Scientist: The surface our minibinder covers is a patch of leucines and a methionine, an exposed strand and several acidic residues. It belongs to a tetrapyrrole methylase domain-containing protein from Leptonema illini.

The target sequence, possibly a single domain, is: MSQPELVLAGMPLGNSDDVTLRFLSLARSADVVVCESRRTAQTLLKRHGIARPDADFLILDEHSSEEDVQDLLGLISAMRQILLVSDAGMPVFCDPGSNMLLKAEQRGWRITVLPGASALTLATVRAGINGAFFFAGFPPRETAERRRFFQGLGKRAETVVFYETPYRTAKTLEEMKQALPGSEKVFVGIDLSGENERVFRFRLAEAERVAKQIPKGAPVIILDRTREERNA

The starting binder, 79 residues long, is: SELSEEERERRREKMRAAMLELRSSVRRIPGKGARRLNRLMRGEGDEVDDEDDSDESDEAVERAVARFQQRGRELFAAV

Predicted structure:
């Protein structure tokens, strides 16, 4: 009996047309869709003329425990094609699904990852980053850990890219200003690929002024440490 | 093929029906095992968290899952 196939695919970031033809084909054909939020996945599929009822969806989110993942895998082990998505962008990458992926692989399931939208890639391209960079993930939530996180970014020589939760951009810039030199070059992308996309470039010393102009939305933050020019 | 696409849709419909039966069976079973499955299928927390899991409740969940899994095996065995 053939093993299940787990297909990981990217959801759009802010524009529902930012899907691939392979994604749409699999969204129609998969036996089940494992998603972070059923409403988000269903809404996107409906926009593309794909009507799947609630029963076609199973939940894997940030609150899912080890036991939840084992129950999920046991439940879908009798199926043949499982589509895994998150709410936006690529699953697993700063999103749920890593444990499920690794356990499915250990069970001998076929694993396929489709190319898809990524805020990391969009931000680095939009900022003109043409070299190596360090992706720092999300800052910790706890205050002392956050302070150490930002101080640690100052010890790196390369460009740093990191994510932040919506509505925390101003606070994050304040914490960065406290931990890093005011001369740091900063790029902030808000709601990249979306209708209300905004981008900002400034020196960290200006963060307080610029933060007042930055709208609410999903940020990607870059400490741009690329070399400026030789003639200087 | 066109025949393969119609057959795939028929199998999805039958799998969907099996999932609905599983949801119905497990919704009424108390205990942690049933609550975990309900969250997987619905995305919401259980409103009732009043009792320890019993052997009878665990066995009921296991039987419901086993029936669902058997239907899946039957639907896909022809491949």
């Amino acid at each position: 009996m053939s093993q299940p196939e787990l297909v990981l695919a990217g959801m759009p970031l802010g524009n529902s047309d930012d899907v691939t033809l392979r994604f749409l084909s699999l969204a129609r054909s998969a036996d089940v869709v494992v998603c972070e939020s059923r409403r988000t996945a269903q809404t996107l599929l409906k926009r593309h003329g794909i009507a799947r009822p609630d029963a076609d969806f199973l939940i894997l989110d940030e609150h899912s425990s080890e036991e939840d993942v084992q129950d999920l895998l046991g439940l879908i082990s009798a199926m043949r094609q499982i589509l895994l998505v998150s709410d936006a962008g690529m699953p697993v990458f700063c999103d749920p699904g890593s444990n499920m992926l690794l356990k499915a692989e250990q069970r001998g399931w076929r694993i396929t990852v489709l190319p898809g939208a990524s805020a990391l890639t969009l931000a680095t391209v939009r900022a003109g980053i043409n070299g190596a960079f360090f992706f720092a993930g999300f800052p910790p939530r706890e205050t002392a850990e956050r302070r150490r996180f930002f101080q640690g970014l100052g010890k790196r020589a390369e460009t740093v890219v990191f994510y932040e939760t919506p509505y925390r951009t101003a606070k994050t810039l304040e914490e960065m200003k406290q931990a890093l030199p005011g001369s740091e070059k900063v790029f902030v992308g808000i709601d990249l690929s979306g209708e209300n996309e905004r981008v900002f470039r400034f020196r960290l010393a200006e963060a307080e002024r610029v933060a007042k102009q930055i709208p609410k939305g999903a940020p990607v933050i870059i400490l741009d440490r690329t070399r400026e020019e030789r003639n200087a | 093929s066109e025949l393969s696409e119609e057959e795939r849709e028929r199998r999805r419909e039958k799998m969907r029906a099996a999932m609905l039966e599983l949801r119905s069976s497990v919704r009424r079973i108390p205990g942690k095992g049933a609550r975990r499955l309900n969250r997987l299928m619905r995305g919401e927390g259980d409103e009732v968290d009043d009792e320890d899991d019993s052997d009878e409740s665990d066995e009921a969940v296991e039987r419901a899952v086993a029936r669902f899994q058997q239907r899946g095996r039957e639907l896909f065995a022809a491949v």

How do they meet?

Colleague: Binder helix 1 lies against target Ala55, Leu58 and Met79, helix 2 against the strand at Ile59 and the helix around Asp71, and helix 3 near Leu75 and Met79. All structures and binding changes here come from computational predictions, not laboratory measurements.

Scientist: The first candidate changes binder methionine 15 to leucine, leucine 20 to valine and leucine 40 to aspartate. What happens?

Colleague: It is predicted to bind far more weakly, with no reliable pose. Originally, binder Met15 touches target Met79, Leu20 touches Ala55, and Leu40 rests on Asp71 and Leu72. An aspartate beside target Asp71 plausibly brings repulsion, though any of the mutations could contribute.

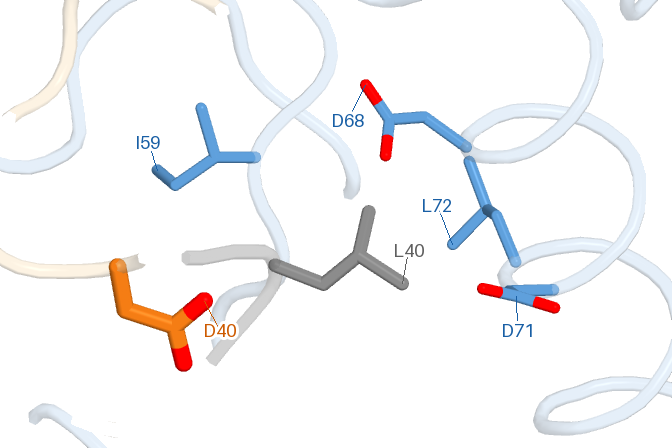
Binder leucine 40 to aspartate, overlaid on the earlier pose near target Ile59, Asp68, Asp71 and Leu72, with the old side chain gray, the new one orange and target residues blue. The close-ups each come from a single predicted structure, whose polar contacts are dashed; only those that persist from model to model count as bonds in the text.

Scientist: What about arginine 12 to glutamine, glycine 72 to aspartate and arginine 73 to lysine?

Colleague: That candidate is a much poorer predicted binder, and its placement is uncertain. In the parent sequence, Arg12 on helix 1 hydrogen-bonds to the backbone of target Ser29, while Gly72 and Arg73 on helix 3 graze target Ala78. Aspartate may be unwelcome beside that nonpolar residue.

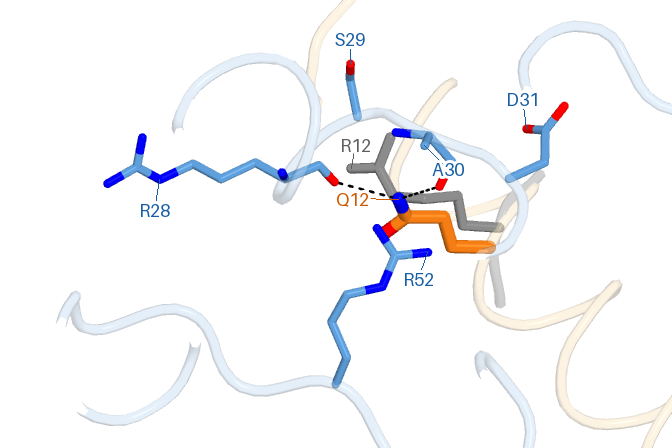
Binder arginine 12 to glutamine, near target Arg28, Ser29, Asp31 and Arg52.

Scientist: And arginine 16 to lysine, leucine 20 to lysine and leucine 40 to arginine?

Colleague: Together they are predicted to diminish binding greatly, leaving no dependable structure. Two of the binder's packing leucines become charged, which I suspect is costly. Lysine may also fail to reproduce the salt bridge from binder Arg16 to target Asp56.

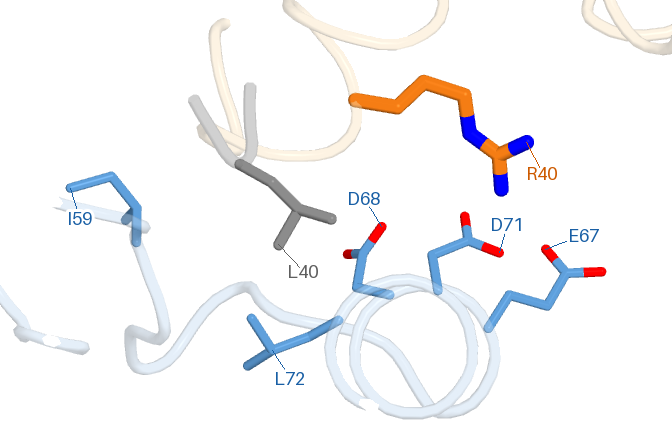
Binder leucine 40 to arginine, overlaid on the earlier pose near target Ile59, Asp68, Asp71 and Leu72.

Scientist: How do glutamate 44 to proline and phenylalanine 68 to tyrosine fare?

Colleague: This candidate is predicted to bind more tightly and becomes the parent sequence. Binder position 44 is in a loop, without lasting target contact before or after. On helix 3, Phe68 touches target Leu75 and Met79, whereas Tyr68 keeps only Leu75. Elsewhere, binder Arg11 gains a salt bridge to target Asp31, and binder Gln69 loses a hydrogen bond. Proline might stiffen the loop, but the contacts don't clearly explain the gain.

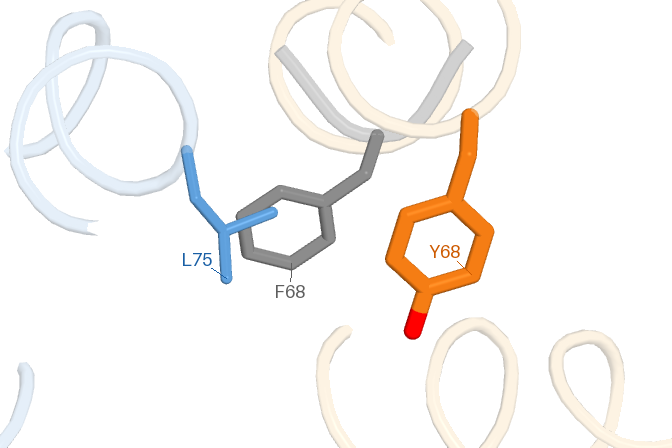
Binder phenylalanine 68 to tyrosine beside target Leu75, with the old binder overlaid on the new pose.

Scientist: From that parent, what do arginine 11 to glycine and arginine 16 to tyrosine do?

Colleague: They make a far poorer predicted binder. Both sit on helix 1, where the arginines form salt bridges with target Asp31 and Asp56, respectively. Gly11 has no stable contact, and Tyr16 only leans on target Pro53 and Ala55. The lost charge pairs may matter, as may glycine's tendency to loosen helices.

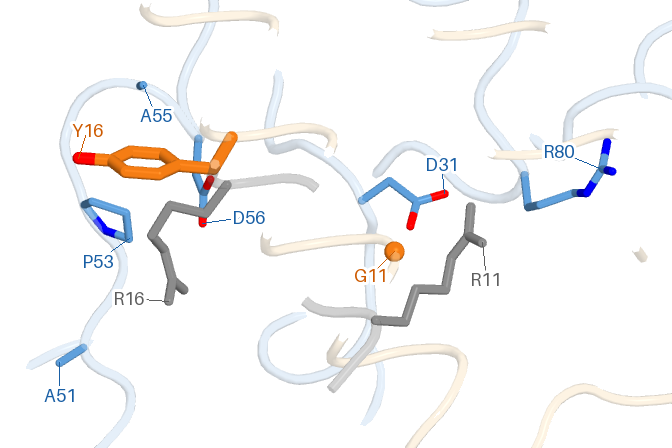
Binder arginine 16 to tyrosine and arginine 11 to glycine, near target Asp31, Pro53, Ala55, Asp56 and Arg80.

Scientist: What about arginine 42 to glutamine alone?

Colleague: Predicted binding is essentially unchanged, so the parent sequence stays. Arg42 on binder helix 2 lies against target Ile59 and pairs with Asp61, while glutamine merely brushes target Arg38 and Ile59. That salt bridge appears dispensable.

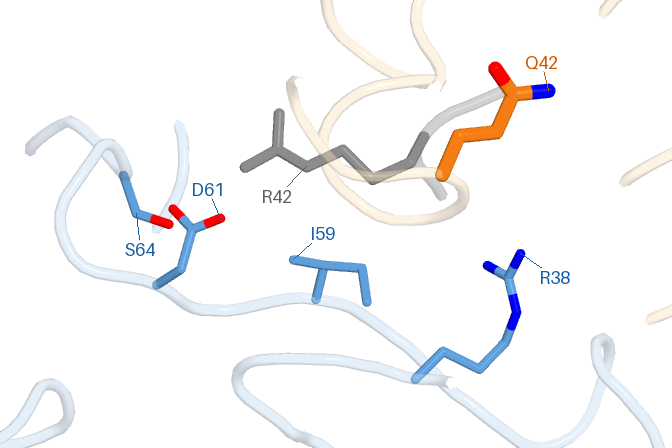
Binder arginine 42 to glutamine, near target Arg38, Ile59, Asp61 and Ser64.

Scientist: Suppose helix 1 takes methionine 15 to lysine, leucine 20 to methionine and arginine 23 to tryptophan.

Colleague: The candidate is predicted to bind much more weakly and cannot be placed reliably. The parent's Met15 touches target Asp31 and Met79, its Leu20 touches Ala55, and its Arg23 hydrogen-bonds to the backbone of Ala55 and Phe57. A rigid tryptophan probably cannot copy those bonds, though its effect isn't isolated.

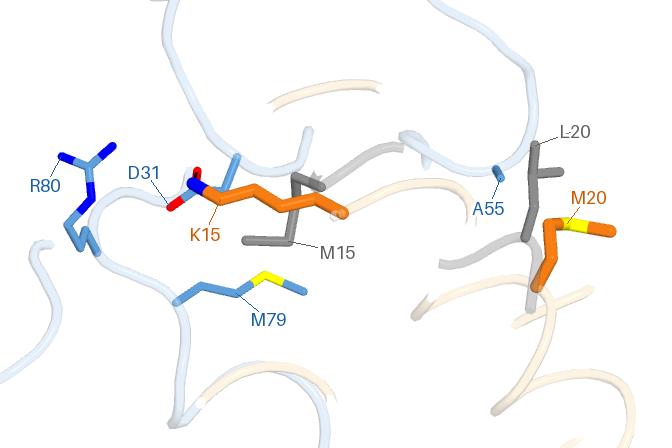
Binder methionine 15 to lysine and leucine 20 to methionine, near target Asp31, Ala55 and Met79.

Scientist: And leucine 3 to methionine, leucine 40 to arginine and arginine 73 to lysine?

Colleague: These are predicted to diminish binding sharply. Binder Met3, in a loop, only skims target Arg80. Binder Arg40 keeps the backbone bond to target Ile59 and adds hydrogen bonds, including to Ser64, but stops packing against Asp71. Binder Lys73 loses the arginine's bond to the backbone of target Gly74. The new polar contacts apparently don't repay the losses.

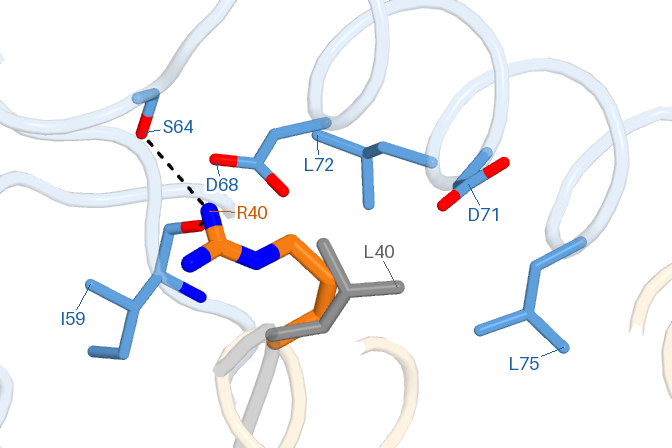
Binder leucine 40 to arginine, near target Ile59, Ser64, Asp68, Asp71 and Leu72.

Scientist: What comes of leucine 3 to valine, methionine 19 to aspartate and arginine 39 to valine?

Colleague: A far poorer predicted binder, without a trustworthy pose. In the parent, Leu3 has no lasting contact, Met19 rests on target Ala55, and Arg39 pairs with target Asp68. Valine cannot form that salt bridge, and aspartate would bring charge to a nonpolar contact, so either could hurt.

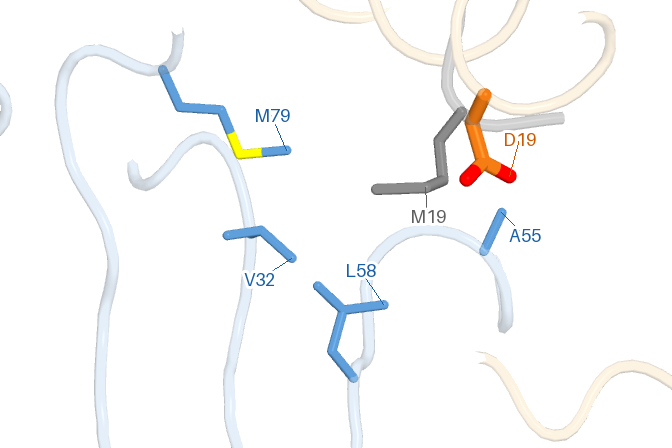
Binder methionine 19 to aspartate, near target Val32, Ala55, Leu58 and Met79.

Scientist: How about arginine 11 to lysine, arginine 39 to valine and phenylalanine 76 to tryptophan?

Colleague: This candidate is predicted to bind far more weakly, and its pose is unresolved. It again removes the partner of target Asp68, and binder Lys11 may pair differently with target Asp31. On helix 3, the parent's Phe76 fits against target Leu75, Ala78 and Met79, where tryptophan might be too bulky.

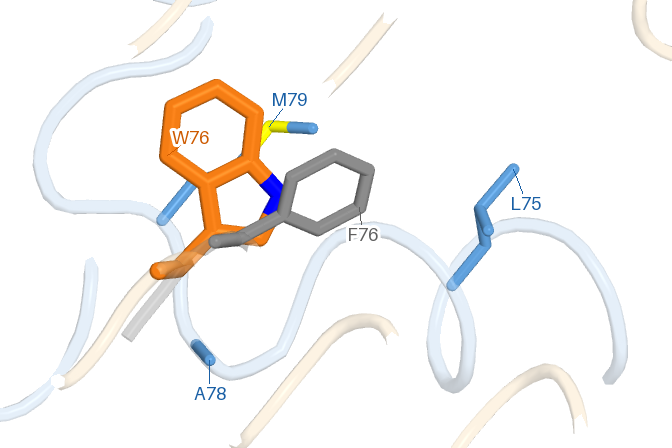
Binder phenylalanine 76 to tryptophan, near target Leu75, Ala78 and Met79.

Scientist: And arginine 12 to lysine by itself?

Colleague: It is predicted to bind about as tightly, and the parent sequence is kept. Both residues touch target Arg28 and hydrogen-bond to its backbone, so either long, positive side chain seems adequate.

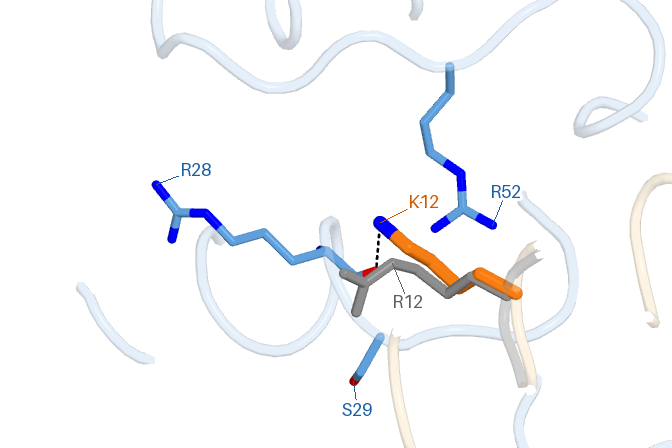
Binder arginine 12 to lysine, near target Arg28, Ser29 and Arg52.

Scientist: What do methionine 15 to asparagine, leucine 20 to valine and arginine 23 to isoleucine give?

Colleague: Much weaker predicted binding, with no convincing placement. Shorter side chains may fail to reach target Met79 and Ala55, and isoleucine cannot supply binder Arg23's hydrogen bonds. Valine and isoleucine also branch close to the backbone, which could destabilize helix 1.

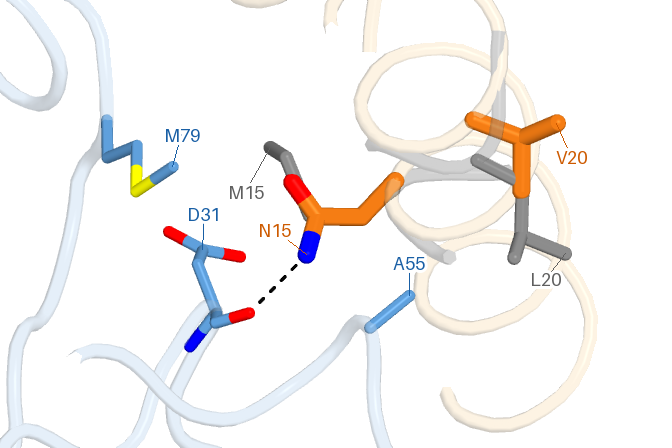
Binder methionine 15 to asparagine and leucine 20 to valine, near target Asp31, Ala55 and Met79.

Scientist: What about leucine 40 to isoleucine?

Colleague: That mutation is predicted to boost binding and joins the parent sequence. Like leucine, binder Ile40 makes a backbone hydrogen bond with target Ile59 and nestles against Asp68, Asp71 and Leu72. Elsewhere, binder Arg12 loses target Arg28, and binder Phe76 loses Leu75. The contacts don't explain the improvement, but isoleucine's shape may fit better.

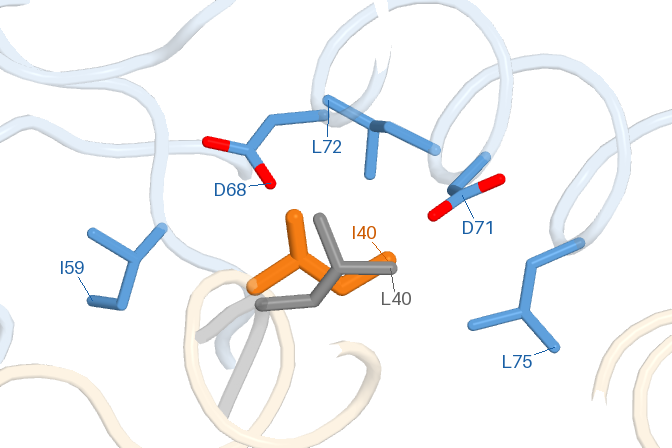
Binder leucine 40 to isoleucine, near target Ile59, Asp68, Asp71 and Leu72.

Scientist: Then methionine 19 to phenylalanine, arginine 36 to lysine and arginine 73 to methionine?

Colleague: The candidate is a much poorer predicted binder, with an uncertain pose. The parent's Met19 lightly contacts target Ala55, Leu58 and Met79, where a ring might not fit. Lysine may disturb the salt bridges from binder Arg36 to target Glu67 and Asp71, and methionine cannot donate binder Arg73's hydrogen bond to target Gly74.

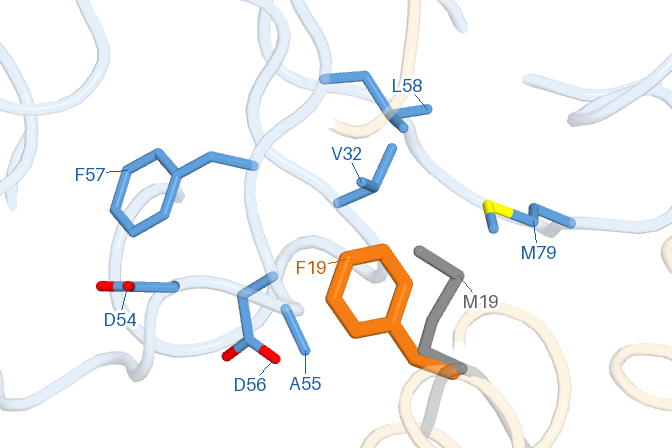
Binder methionine 19 to phenylalanine, overlaid on the earlier pose near target Val32, Ala55, Leu58 and Met79.

Scientist: How does methionine 15 to arginine fare?

Colleague: It is predicted to diminish binding greatly, so the parent stays. Binder Arg15 gains a salt bridge to target Asp31 but gives up methionine's contact with Met79. Nearby, binder Arg16 loses its bridge to target Asp56, and binder Leu20 leaves Ala55. The new charge pair seems to come at the expense of helix 1's overall fit.

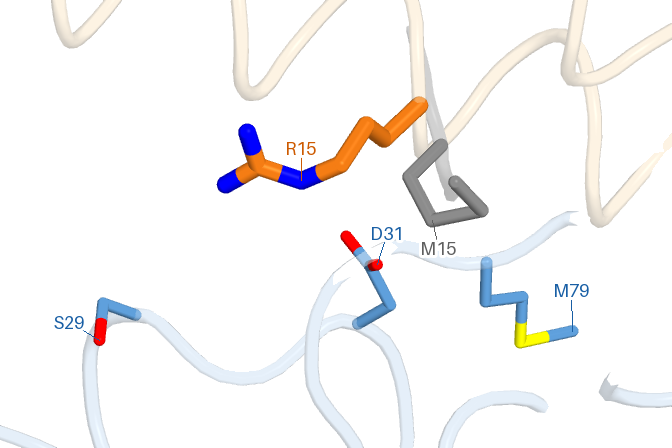
Binder methionine 15 to arginine, near target Ser29, Asp31 and Met79.

Scientist: And methionine 15 to arginine with alanine 60 to isoleucine and glycine 72 to methionine?

Colleague: This candidate is predicted to bind more tightly, and all three mutations carry forward. Binder Arg15 now touches target Met79, hydrogen-bonds to the backbone of Asp31 and pairs with Asp56, despite lying near Arg52. On helix 3, Met72 reaches target Met79 where glycine has no lasting contact, while position 60 stays off the interface. Since Arg15 alone is unfavorable, its companions make the difference. Met72 may help seat the binder, but Ile60 could contribute through the fold.

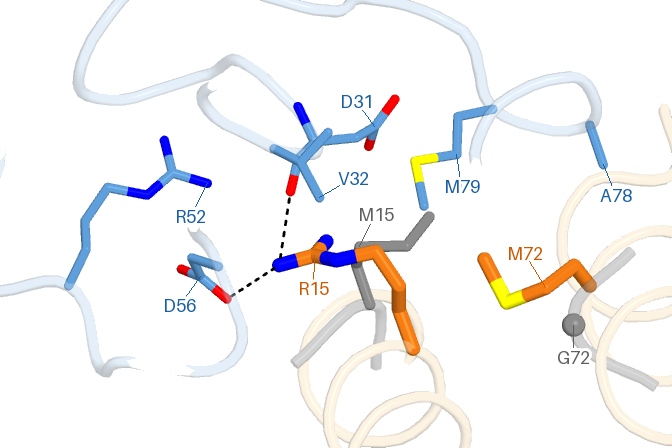
Binder methionine 15 to arginine and glycine 72 to methionine, near target Asp31, Arg52, Asp56 and Met79.

Scientist: What about arginine 15 to glutamate, arginine 36 to isoleucine and tyrosine 68 to phenylalanine?

Colleague: Predicted binding is far weaker, and no reliable pose emerges. Glutamate would face target Asp31 and Asp56, probably repelling them. Isoleucine cannot keep binder Arg36's bridge to target Asp71, and phenylalanine lacks the hydroxyl of binder Tyr68, which in this parent hydrogen-bonds to the backbone of target Leu75.

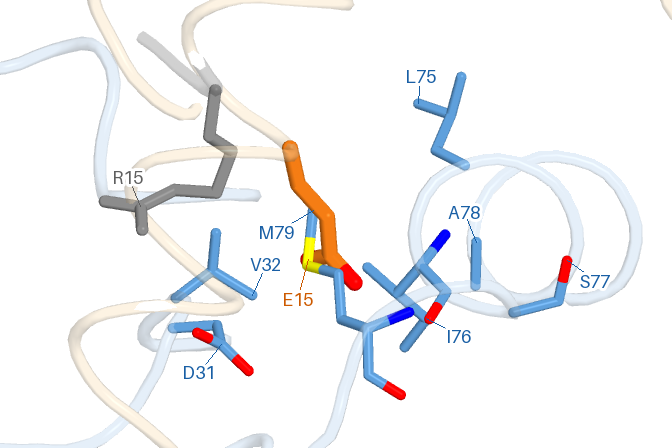
Binder arginine 15 to glutamate, overlaid on the earlier pose near target Asp31, Val32 and Met79.

Scientist: Which design is best overall?

Colleague: The one combining methionine 15 to arginine, leucine 40 to isoleucine, glutamate 44 to proline, alanine 60 to isoleucine, phenylalanine 68 to tyrosine and glycine 72 to methionine. It is predicted to bind far more tightly than the start, with a confidently modelled interface.

Its sequence is: SELSEEERERRREKRRAAMLELRSSVRRIPGKGARRLNRIMRGPGDEVDDEDDSDESDEIVERAVARYQQRMRELFAAV

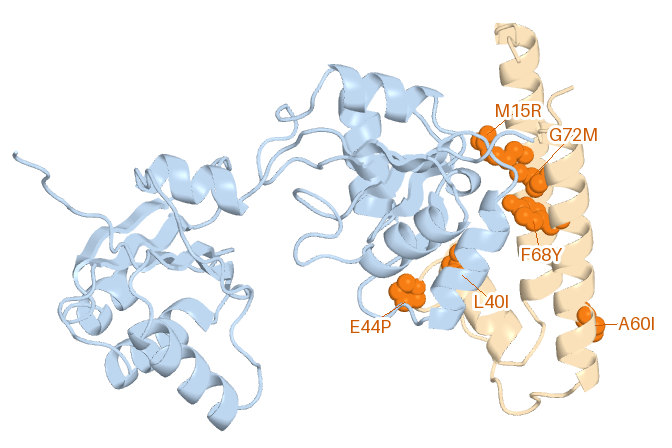
The whole final complex, with the target pale blue, the binder pale orange and side chains that differ from the start as orange spheres.

Scientist: So what does this target want from a binder?

Colleague: The predictions favor nonpolar packing bordered by arginines. Binder position 40 suits a branched hydrophobic residue, isoleucine over leucine, lying against target Leu58 and Leu72 with its backbone bonded to Ile59. Binder Met19 and Leu20 cover target Leu58 and Ala55, while binder Leu37, Tyr68, Met72 and Phe76 cover the patch around Leu75 and Met79. Binder Arg16 and Arg36 pair with target Asp56 and Asp71, and Arg15 is favored only in the company of Ile60 and Met72. Binder Lys12 and Gln42 appear tolerated.

The predictions disfavor candidates that put charge at binder positions 19, 20 or 40, acids at 15 or 72, or replacements at Arg16 or Arg36. Those warnings come from combined mutations, so they are less certain than the preference for isoleucine at 40.